Design review of an antibody Fv against an ArsR-type protein

The target is an HTH arsR-type domain-containing protein from Alphaproteobacteria: MGVSDFMLENAGEASEFLKPLTHPLRLVILCRLLEGEANVGELEHVSGAPQAVVSKQLANLRAAGLVDFRRDGREIYYTLSHARTRRILLVLYEEFCEECR

The starting Fv, numbered sequentially along its heavy (H:) and light (L:) chains, is: VH: QVQLVQSGAEVKKPGASVKVSCKASGYTSTNYYMNWVRQAPRQGLEWMGMIYFGNGDTRYAQKFKDRVTMTRDTSTSTVYMELSSLRSEDTAVYYCARAHVWFVISTIHYWGQGTLVTVSS VL: DIVMTQTPLSLSVTPGQPASISCRSSESFPENSFILKLYWYLHKPGQPPQLLIYLADNRRSGVPDRFSGSGSGTDFTLKISRVEAEDVGVYYCMQELNGIYTFGGGTKVEIK

Structure prediction before any mutation:
Amino acid sequence: MGVSDFMLENAGEASEFLKPLTHPLRLVILCRLLEGEANVGELEHVSGAPQAVVSKQLANLRAAGLVDFRRDGREIYYTLSHARTRRILLVLYEEFCEECR
Amino acid sequence: QVQLVQSGAEVKKPGASVKVSCKASGYTSTNYYMNWVRQAPRQGLEWMGMIYFGNGDTRYAQKFKDRVTMTRDTSTSTVYMELSSLRSEDTAVYYCARAHVWFVISTIHYWGQGTLVTVSS
Amino acid sequence: DIVMTQTPLSLSVTPGQPASISCRSSESFPENSFILKLYWYLHKPGQPPQLLIYLADNRRSGVPDRFSGSGSGTDFTLKISRVEAEDVGVYYCMQELNGIYTFGGGTKVEIK
């Protein structure tokens, strides 16, 4: 196994994790979920996006393993499913806050 | 680097109002909250409220809701806090404190030098 | 109204010894929250307050690594592994919950 094979495998893994985070609406959803669970209606209000658009992005995030959900009666509540997401979002916070450093 | 410069000390009588200014300088965006925090003599820090500089939206602590008004002037990068119906217990140092906003995170990083307001008969 | 209770009210510490400050809130952060909007400030005489710890356990850039924050729910702790003379002042915790900020009563730290 050559050195380039390790680098390509690492790049693939990192790229697949980052890809879901590069969409503005998915960032809004993930950042809102940092504060706790939310149903689709709450995510519509925060993002200003229609239910169908929010639901599509939640399906993407769920397929990527970044969110989970639970059912409580007729309501579906989404939560973050991975602690890595919190760490990456905090790094982004620190980088976009020049005065924070 | 952001700097927050507040207006000078004030002496007021009970029943009057005071308006303290806080001018921001340095490289800054409008995407921030300006908070107001006071400290009465031998007391701790007390949060009074905040204003979002981008659109002027305010939120006040329940204790001050009926007496405090916060405004901003985008042309001068200045925030104002006005406290009305002053009482002797309003004697305190008043600080402005800037919080950078990023999505749901709002952390106060910079504080003004403080403004002493004395309320006495 | 949220009440933040700090203990102890004051500490007198021999230089080089550890110190620990507790902060308890009357309101808990949501159990499924991934961020804890709990902050620690140091207020030295003649200066405005300064941020030490944000989001419960993150040190502000430039803050020495002898400072650390921890906690969850309603109970939070600031630890100073080895107190130095420059650490003298009043320490405040502050909670942000639903857009409302609440300071603790403060803990005065002095050198013996």
């Amino acid at each position: 196994m050559g050195v380039s094979d390790f680098m390509l495998e690492n790049a693939g893994e990192a790229s697949e994790f980052l890809k879901p985070l590069t969409h503005p609406l998915r960032l809004v959803i993930l950042c809102r979920l940092l504060e706790g669970e939310a149903n689709v209606g709450e995510l519509e209000h925060v993002s200003g996006a229609p239910q169908a658009v929010v639901s599509k992005q939640l399906a993407n995030l769920r397929a990527a393993g970044l969110v989970d959900f639970r059912r409580d009666g007729r309501e579906i509540y989404y939560t973050l499913s991975h602690a890595r997401t919190r760490r990456i979002l905090l790094v982004l916070y620190e980088e976009f806050c020049e005065e924070c450093r | 680097q952001v700097q927050l410069v507040q207006s000078g000390a004030e002496v007021k009588k009970p029943g009057a109002s005071v308006k303290v200014s806080c001018k921001a300088s340095g490289y800054t965006s409008t995407n921030y909250y300006m908070n107001w925090v006071r400290q009465a003599p031998r007391q701790g820090l007390e949060w009074m409220g905040m204003i979002y500089f981008g659109n002027g939206d305010t939120r006040y602590a329940q204790k001050f809701k009926d007496r405090v008004t916060m405004t901003r002037d985008t042309s001068t990068s200045t925030v104002y806090m006005e406290l009305s119906s002053l009482r002797s217990e309003d004697t305190a140092v008043y600080y402005c404190a800037r919080a950078h906003v990023w999505f749901v995170i709002s952390t106060i990083h910079y504080w003004g030098q403080g403004t002493l307001v004395t309320v006495s008969s | 109204d949220i009440v933040m209770t700090q203990t102890p009210l004051s500490l007198s510490v021999t230089p080089g010894q550890p110190a620990s400050i507790s902060c308890r809130s009357s309101e808990s952060f949501p159990e499924n929250s991934f961020i804890l909007k709990l902050y620690w400030y140091l207020h030295k005489p003649g200066q405005p307050p300064q941020l030490l710890i944000y989001l419960a356990d993150n040190r502000r850039s430039g803050v020495p690594d002898r400072f650390s924050g921890s906690g969850s729910g309603t109970d939070f702790t600031l630890k100073i592994s080895r107190v130095e003379a420059e650490d003298v002042g009043v320490y405040y915790c502050m909670q942000e919950l639903n857009g409302i900020y609440t300071f603790g009563g403060g803990t005065k730290v002095e050198i013996k």

All structures and outcomes here are computed predictions, and none has been checked by experiment.

Trial 1 makes H:Y27D/L:F34I/L:Y54A. In CDR-H1, H:Tyr27 grazes target Glu98 (target residues carry no prefix). L:Phe34 in CDR-L1 rests against Leu34, Leu80 and Arg86, while framework L:Tyr54 touches Tyr93 and hydrogen-bonds to Glu94. The variant underperforms the start in silico. L:Ile34 keeps its partners, but the other two positions lose theirs, which may explain the drop.

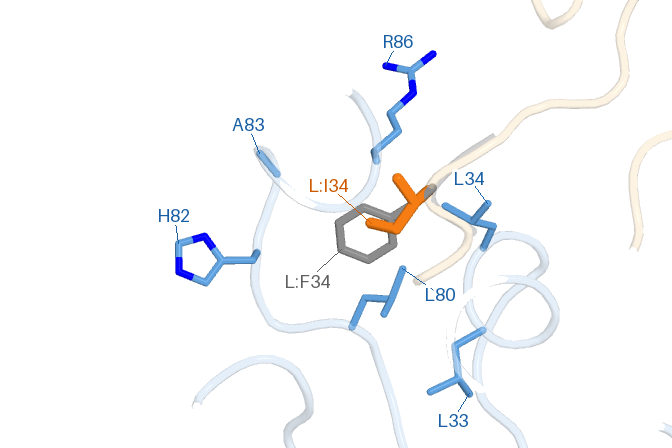
L:F34I is shown near Leu34, Leu80 and Arg86, with the old side chain gray, the new one orange and target residues blue. The close-ups each come from a single predicted structure, whose polar contacts are dashed; the text counts only contacts that most of the models share.

Trial 2 tries H:W102Y/L:S33W/L:F34A. H:Trp102 in CDR-H3 lies among the helical residues Cys31, Leu89, Leu92, Tyr93 and Phe96. L:Ser33 hydrogen-bonds to the backbone of Leu34 and Glu35, beside the L:Phe34 site. In silico, this set underperforms by a wide margin. No reliable pose emerges, so the damage cannot be traced to any one mutation.

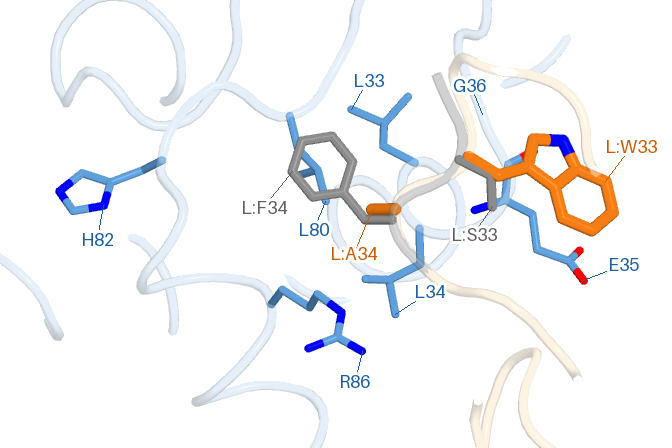
L:F34A and L:S33W are shown with Leu34, Glu35, Leu80 and Arg86.

Trial 3 is L:N32T, at a CDR-L1 asparagine that hydrogen-bonds to Glu37 and touches Thr79. It outperforms the start in silico and becomes the working design. L:Thr32 lies against Gly36, Glu37 and Thr79 and bonds to the Glu37 backbone, suggesting that a compact hydroxyl side chain fits this target loop better.

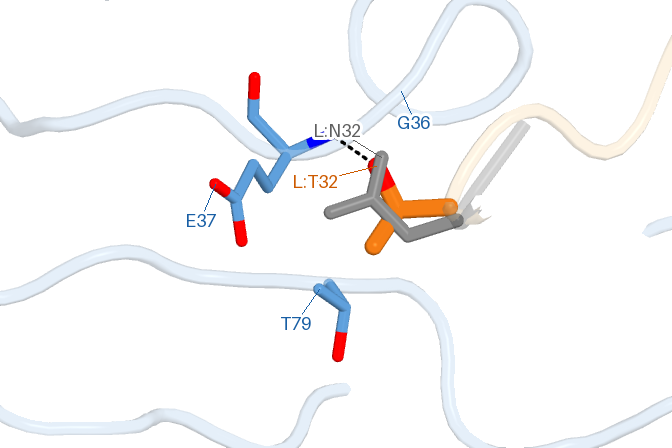
L:N32T is shown beside Gly36, Glu37 and Thr79.

Trial 4, H:W102K, replaces the tryptophan touching Cys31, Leu92, Tyr93 and Phe96. It severely underperforms the working design in silico, and the complex cannot be placed with confidence. A flexible, charged lysine is probably a poor substitute for a broad ring on this largely nonpolar surface.

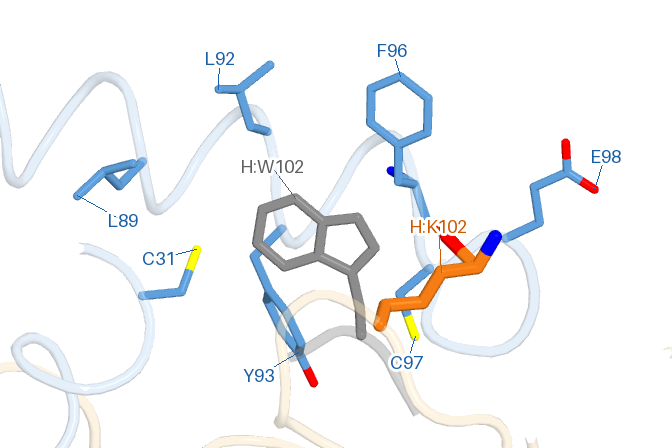
H:W102K is shown among Cys31, Leu92, Tyr93 and Phe96.

Trial 5 combines L:T32I/L:I35L/L:S61R. L:Thr32 holds the Glu37 backbone, L:Ile35 contacts Leu34 and Glu35, and L:Ser61 in CDR-L2 skims Cys100. The combination underperforms in silico. L:Ile32 keeps the packing but lacks the hydrogen bond, L:Leu35 loses Glu35, and L:Arg61 stays peripheral. Either CDR-L1 loss could be responsible.

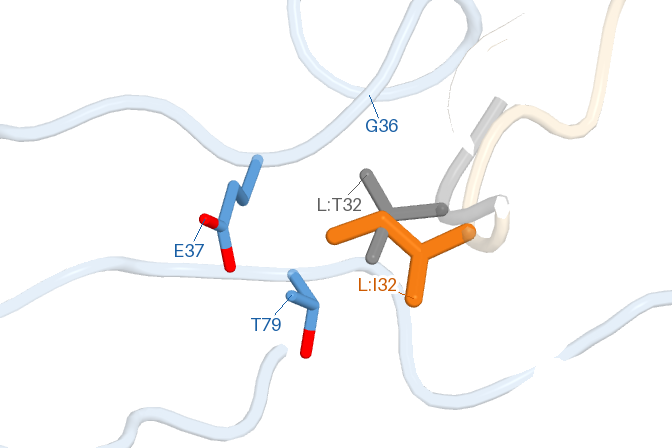
L:T32I is shown beside Gly36, Glu37 and Thr79.

Trial 6 applies L:T32S to the threonine touching Gly36, Glu37 and Thr79. The result is about level in silico, and threonine stays. Serine gives up Thr79 but keeps the bond to the Glu37 backbone, so the hydroxyl seems to matter more than the methyl group.

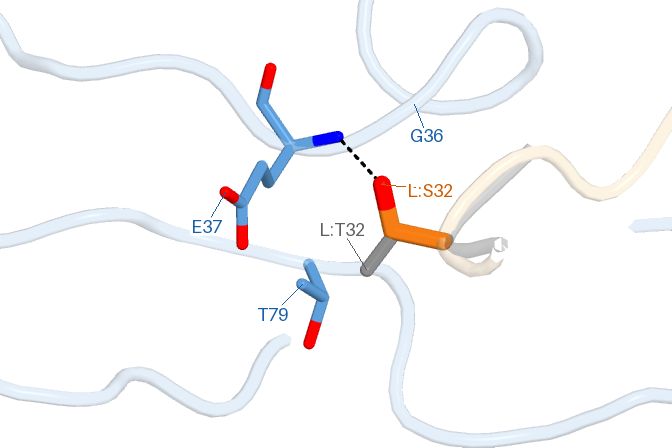
L:T32S is shown with Gly36, Glu37 and Thr79.

Trial 7 introduces H:I105L/L:P30R/L:S33Y. H:Ile105 in CDR-H3 leans on Tyr93, L:Pro30 in CDR-L1 brushes Glu35, and L:Ser33 bonds to the backbone of Leu34 and Glu35. This variant underperforms in silico. H:Leu105 retains Tyr93 and L:Arg30 only grazes Glu37. L:Tyr33 trades the serine's hydrogen bonds for packing against Glu35 and Gly36, possibly a poor exchange.

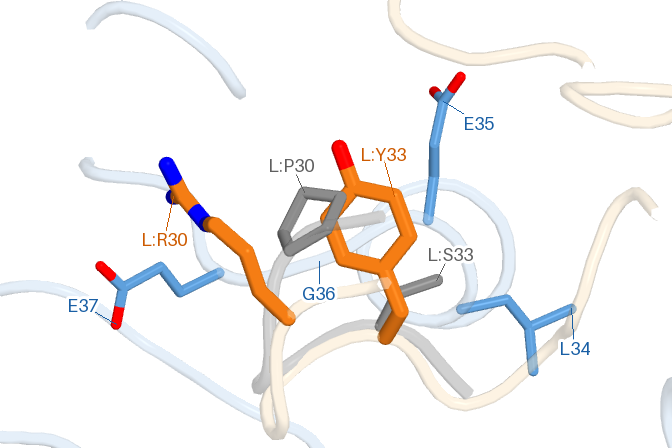
L:S33Y and L:P30R are shown near Leu34, Glu35, Gly36 and Glu37.

Trial 8 makes H:W102F/H:H109R/L:T32N. H:Trp102 spans from Cys31 to Phe96, H:His109 in CDR-H3 touches Glu99 and Cys100, and L:Thr32 sits against Glu37. In silico, the set underperforms. H:Phe102 no longer reaches Cys31, and H:Arg109 loses Glu99, including a bond to its backbone. L:Asn32 bonds to the Glu37 backbone here too, so that bond alone may not explain threonine's earlier advantage. Any of the mutations could contribute.

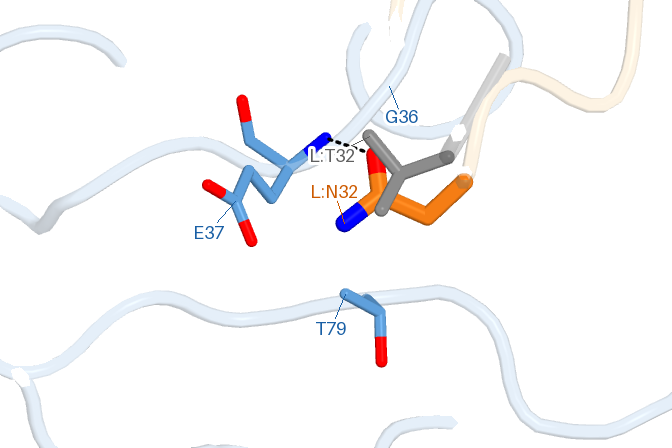
L:T32N is shown beside Gly36, Glu37 and Thr79.

Trial 9 tests H:F103L/H:I105V/L:Y54T. H:Phe103 in CDR-H3 covers Leu27, Val28 and Cys31, while H:Ile105 and L:Tyr54 both meet Tyr93. The smaller side chains underperform in silico. H:Val105 keeps Tyr93, but H:Leu103 loses Val28, L:Thr54 makes no lasting contact, and H:Trp102 comes off Cys31. Thinner packing against the helices is the likely cost.

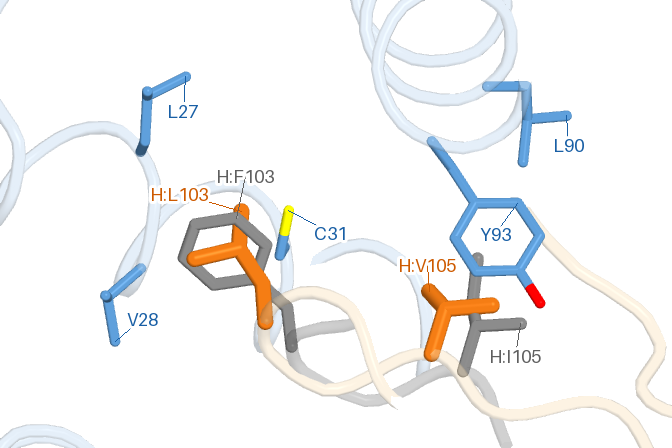
H:F103L and H:I105V are shown with Leu27, Val28, Cys31 and Tyr93.

Trial 10 is H:H100Y, at a CDR-H3 histidine touching Cys97 and Glu99. It outperforms the working design in silico and is carried forward. H:Tyr100 keeps both partners, adds packing against Phe96 and hydrogen-bonds to that residue's backbone. Its longer, hydroxyl-tipped ring plausibly reaches a site that histidine cannot.

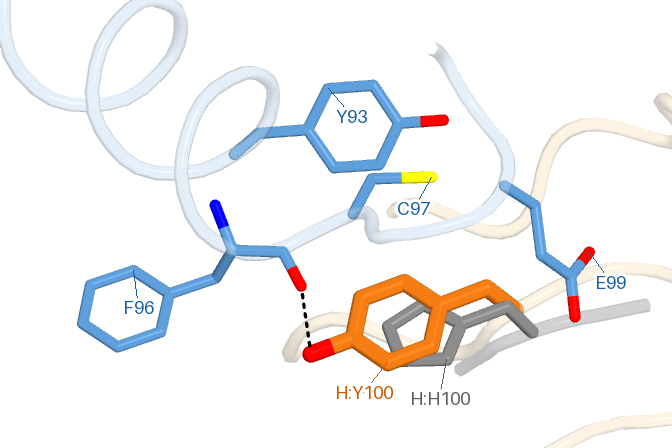
H:H100Y is shown with Tyr93, Phe96, Cys97 and Glu99.

Trial 11 brings H:F103L/L:T32R/L:Y54W. H:Phe103 covers Leu27, Val28 and Cys31, L:Thr32 holds the Glu37 loop, and L:Tyr54 bonds to Glu94. The variant underperforms heavily in silico. H:Leu103 retains only Cys31, L:Trp54 packs without the hydrogen bond, and L:Arg32 leaves the loop and approaches Arg70. Charge repulsion probably compounds the lost contacts.

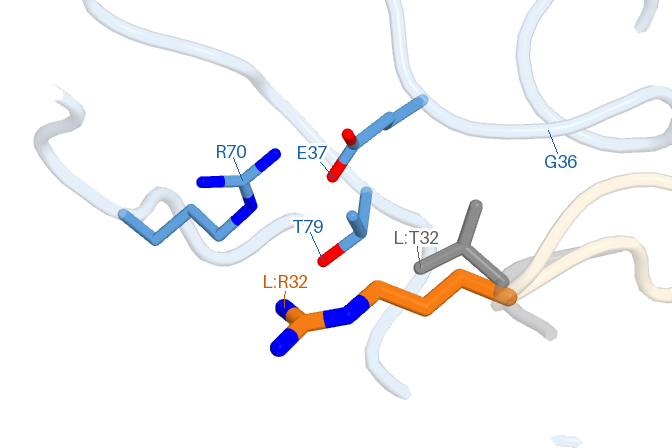
L:T32R is shown with Gly36, Glu37, Arg70 and Thr79.

Trial 12 makes H:Y100V/H:V104F/L:F34L. H:Tyr100 engages Phe96, Cys97 and Glu99, H:Val104 in CDR-H3 touches Cys31 and Glu35, and L:Phe34 meets Leu34, Leu80, Ala83 and Arg86. In silico, it underperforms by a large margin. H:Val100 loses Phe96 and Glu99, and L:Leu34 loses Ala83. H:Phe104 spreads onto Val28, Arg32 and Val46, but its bulk may crowd the site or simply fail to offset those losses.

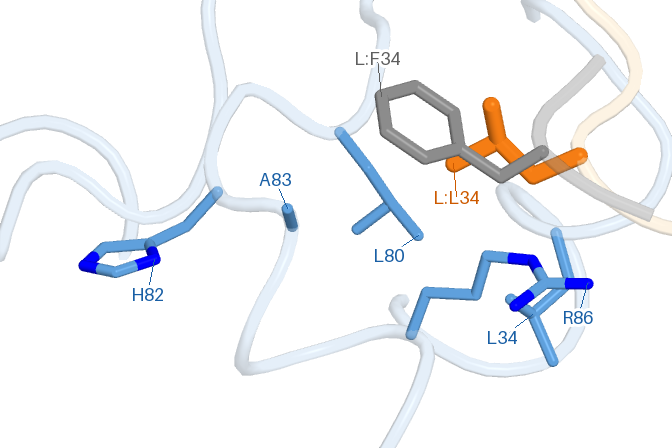
L:F34L is shown among Leu34, Leu80, Ala83 and Arg86.

Trial 13, L:E31P, changes a CDR-L1 residue with no stable target contact. It makes little difference in silico and is not kept. Proline also stays clear of the target, which suggests a tolerant position.

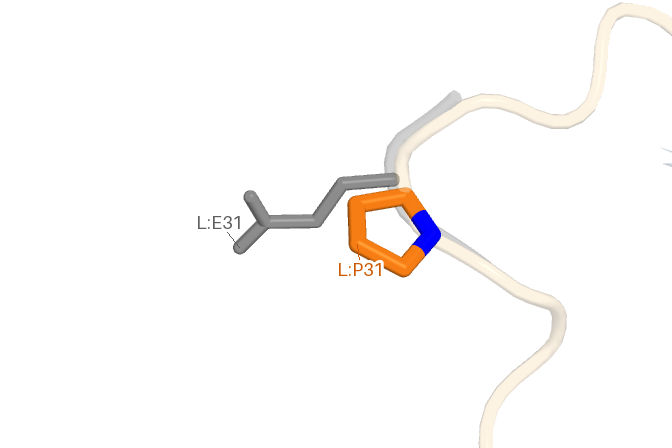
L:E31P is shown with no target residue near enough to draw.

Trial 14 combines H:F103L/H:I105V/L:D57W. H:Phe103 lies on Leu27, Val28 and Cys31, H:Ile105 touches Tyr93, and L:Asp57 in CDR-L2 grazes Arg86. The set sharply underperforms in silico. H:Val105 and L:Trp57 keep similar contacts, but H:Leu103 holds only Cys31, H:Trp102 loses Cys31 and Leu89, and the L:Phe34 backbone loses its bond to Arg86. Each variant with H:Leu103 has parted H:Trp102 from Cys31, so phenylalanine may support its neighbour, although none isolates this.

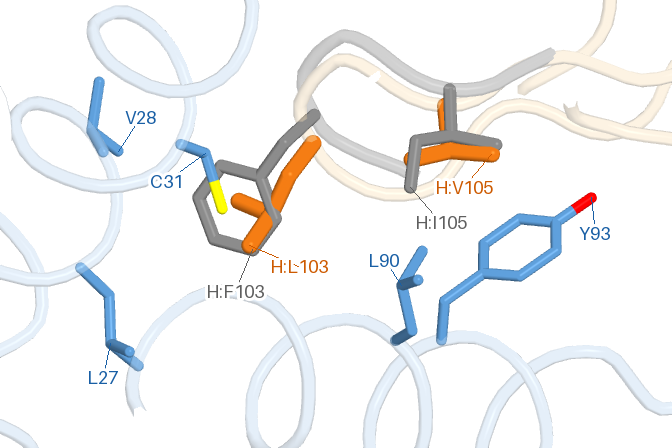
H:F103L and H:I105V are shown near Leu27, Val28, Cys31 and Tyr93.

Trial 15 tries H:T107V/L:L36D/L:N98G. H:Thr107 in CDR-H3 hydrogen-bonds to Tyr93, whereas L:Leu36 in CDR-L1 and L:Asn98 in CDR-L3 have no persistent target contact. Together the mutations outperform the working design in silico, and all are adopted. H:Val107 only brushes Tyr93, the other two stay off the target, and L:Ser33 loses its bond to Leu34. Direct contacts do not explain the gain, though L:Glu96 no longer sits near Glu35, which may ease repulsion.

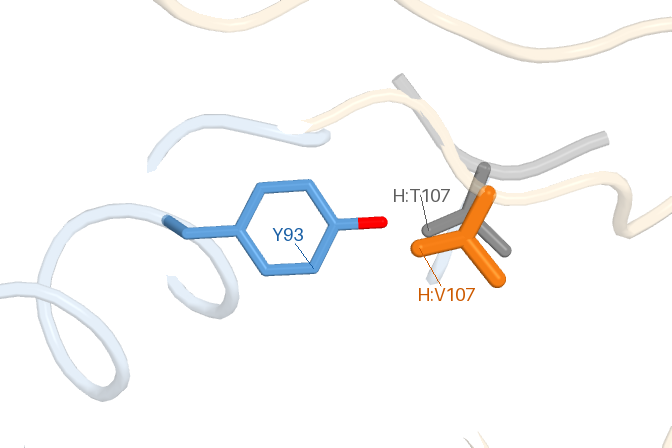
H:T107V is shown beside Tyr93.

Trial 16 makes H:Y100I/L:T32N/L:F34L. H:Tyr100 meets Phe96, Cys97 and Glu99, L:Thr32 touches Gly36, Glu37 and Thr79, and L:Phe34 rests on Leu34, Leu80 and Arg86. This variant greatly underperforms in silico. H:Ile100 keeps only Glu99, L:Asn32 loses Thr79, and L:Leu34 swaps packing against Arg86 for a backbone hydrogen bond. Losing the tyrosine's hold on Phe96 is a plausible cause, but both trials that remove it also carry L:F34L.

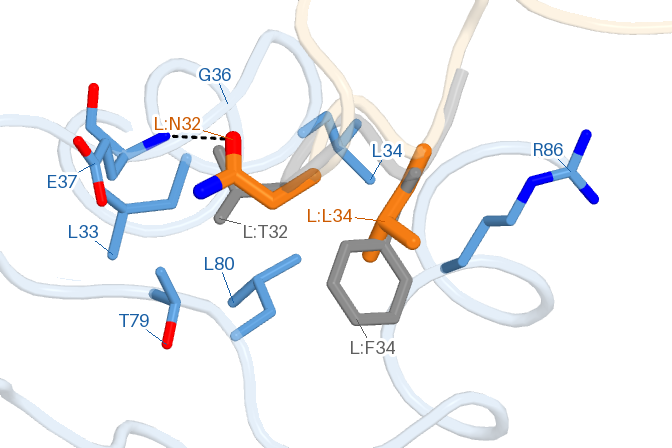
L:F34L and L:T32N are shown with Leu34, Glu37, Thr79, Leu80 and Arg86.

The best design is that of trial 15, which carries H:H100Y/H:T107V/L:N32T/L:L36D/L:N98G and far outperforms the start in silico, with a confidently predicted interface.

Its sequence is: VH: QVQLVQSGAEVKKPGASVKVSCKASGYTSTNYYMNWVRQAPRQGLEWMGMIYFGNGDTRYAQKFKDRVTMTRDTSTSTVYMELSSLRSEDTAVYYCARAYVWFVISVIHYWGQGTLVTVSS VL: DIVMTQTPLSLSVTPGQPASISCRSSESFPETSFIDKLYWYLHKPGQPPQLLIYLADNRRSGVPDRFSGSGSGTDFTLKISRVEAEDVGVYYCMQELGGIYTFGGGTKVEIK

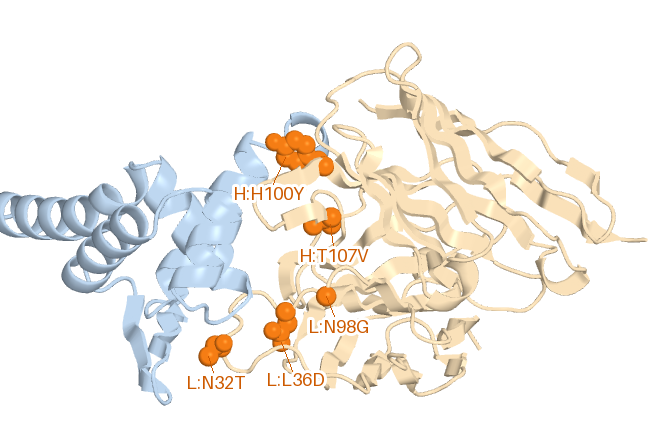
The whole final complex is shown with the target pale blue, the binder pale orange and side chains that differ from the start as orange spheres.

The predictions favor an aromatic CDR-H3 against the target's helices. The clearest evidence is for H:Trp102 between Cys31 and the Leu89 to Phe96 stretch, and for H:Tyr100 reaching the Phe96 backbone. Combined mutations also point, less firmly, to keeping H:Phe103 on Leu27 and Val28, L:Phe34 on Leu34 and Leu80, and L:Tyr54 on Tyr93 and Glu94.

Beside Glu37, they favor a small hydroxyl side chain, either L:Thr32 or L:Ser32. The best model also pairs the backbones of L:Phe34 and L:Ile35 with Leu34, and forms salt bridges from H:Arg98 to Glu99, L:Lys37 to Glu35 and L:Asp57 to Arg86, though their separate value is untested. H:T107V/L:L36D/L:N98G is supported only as a set. The predictions argue against lysine in place of H:Trp102 and, more tentatively, against aliphatic replacements for the interface aromatics or bulky residues in place of L:Thr32 and L:Ser33, especially a positive charge near Arg70.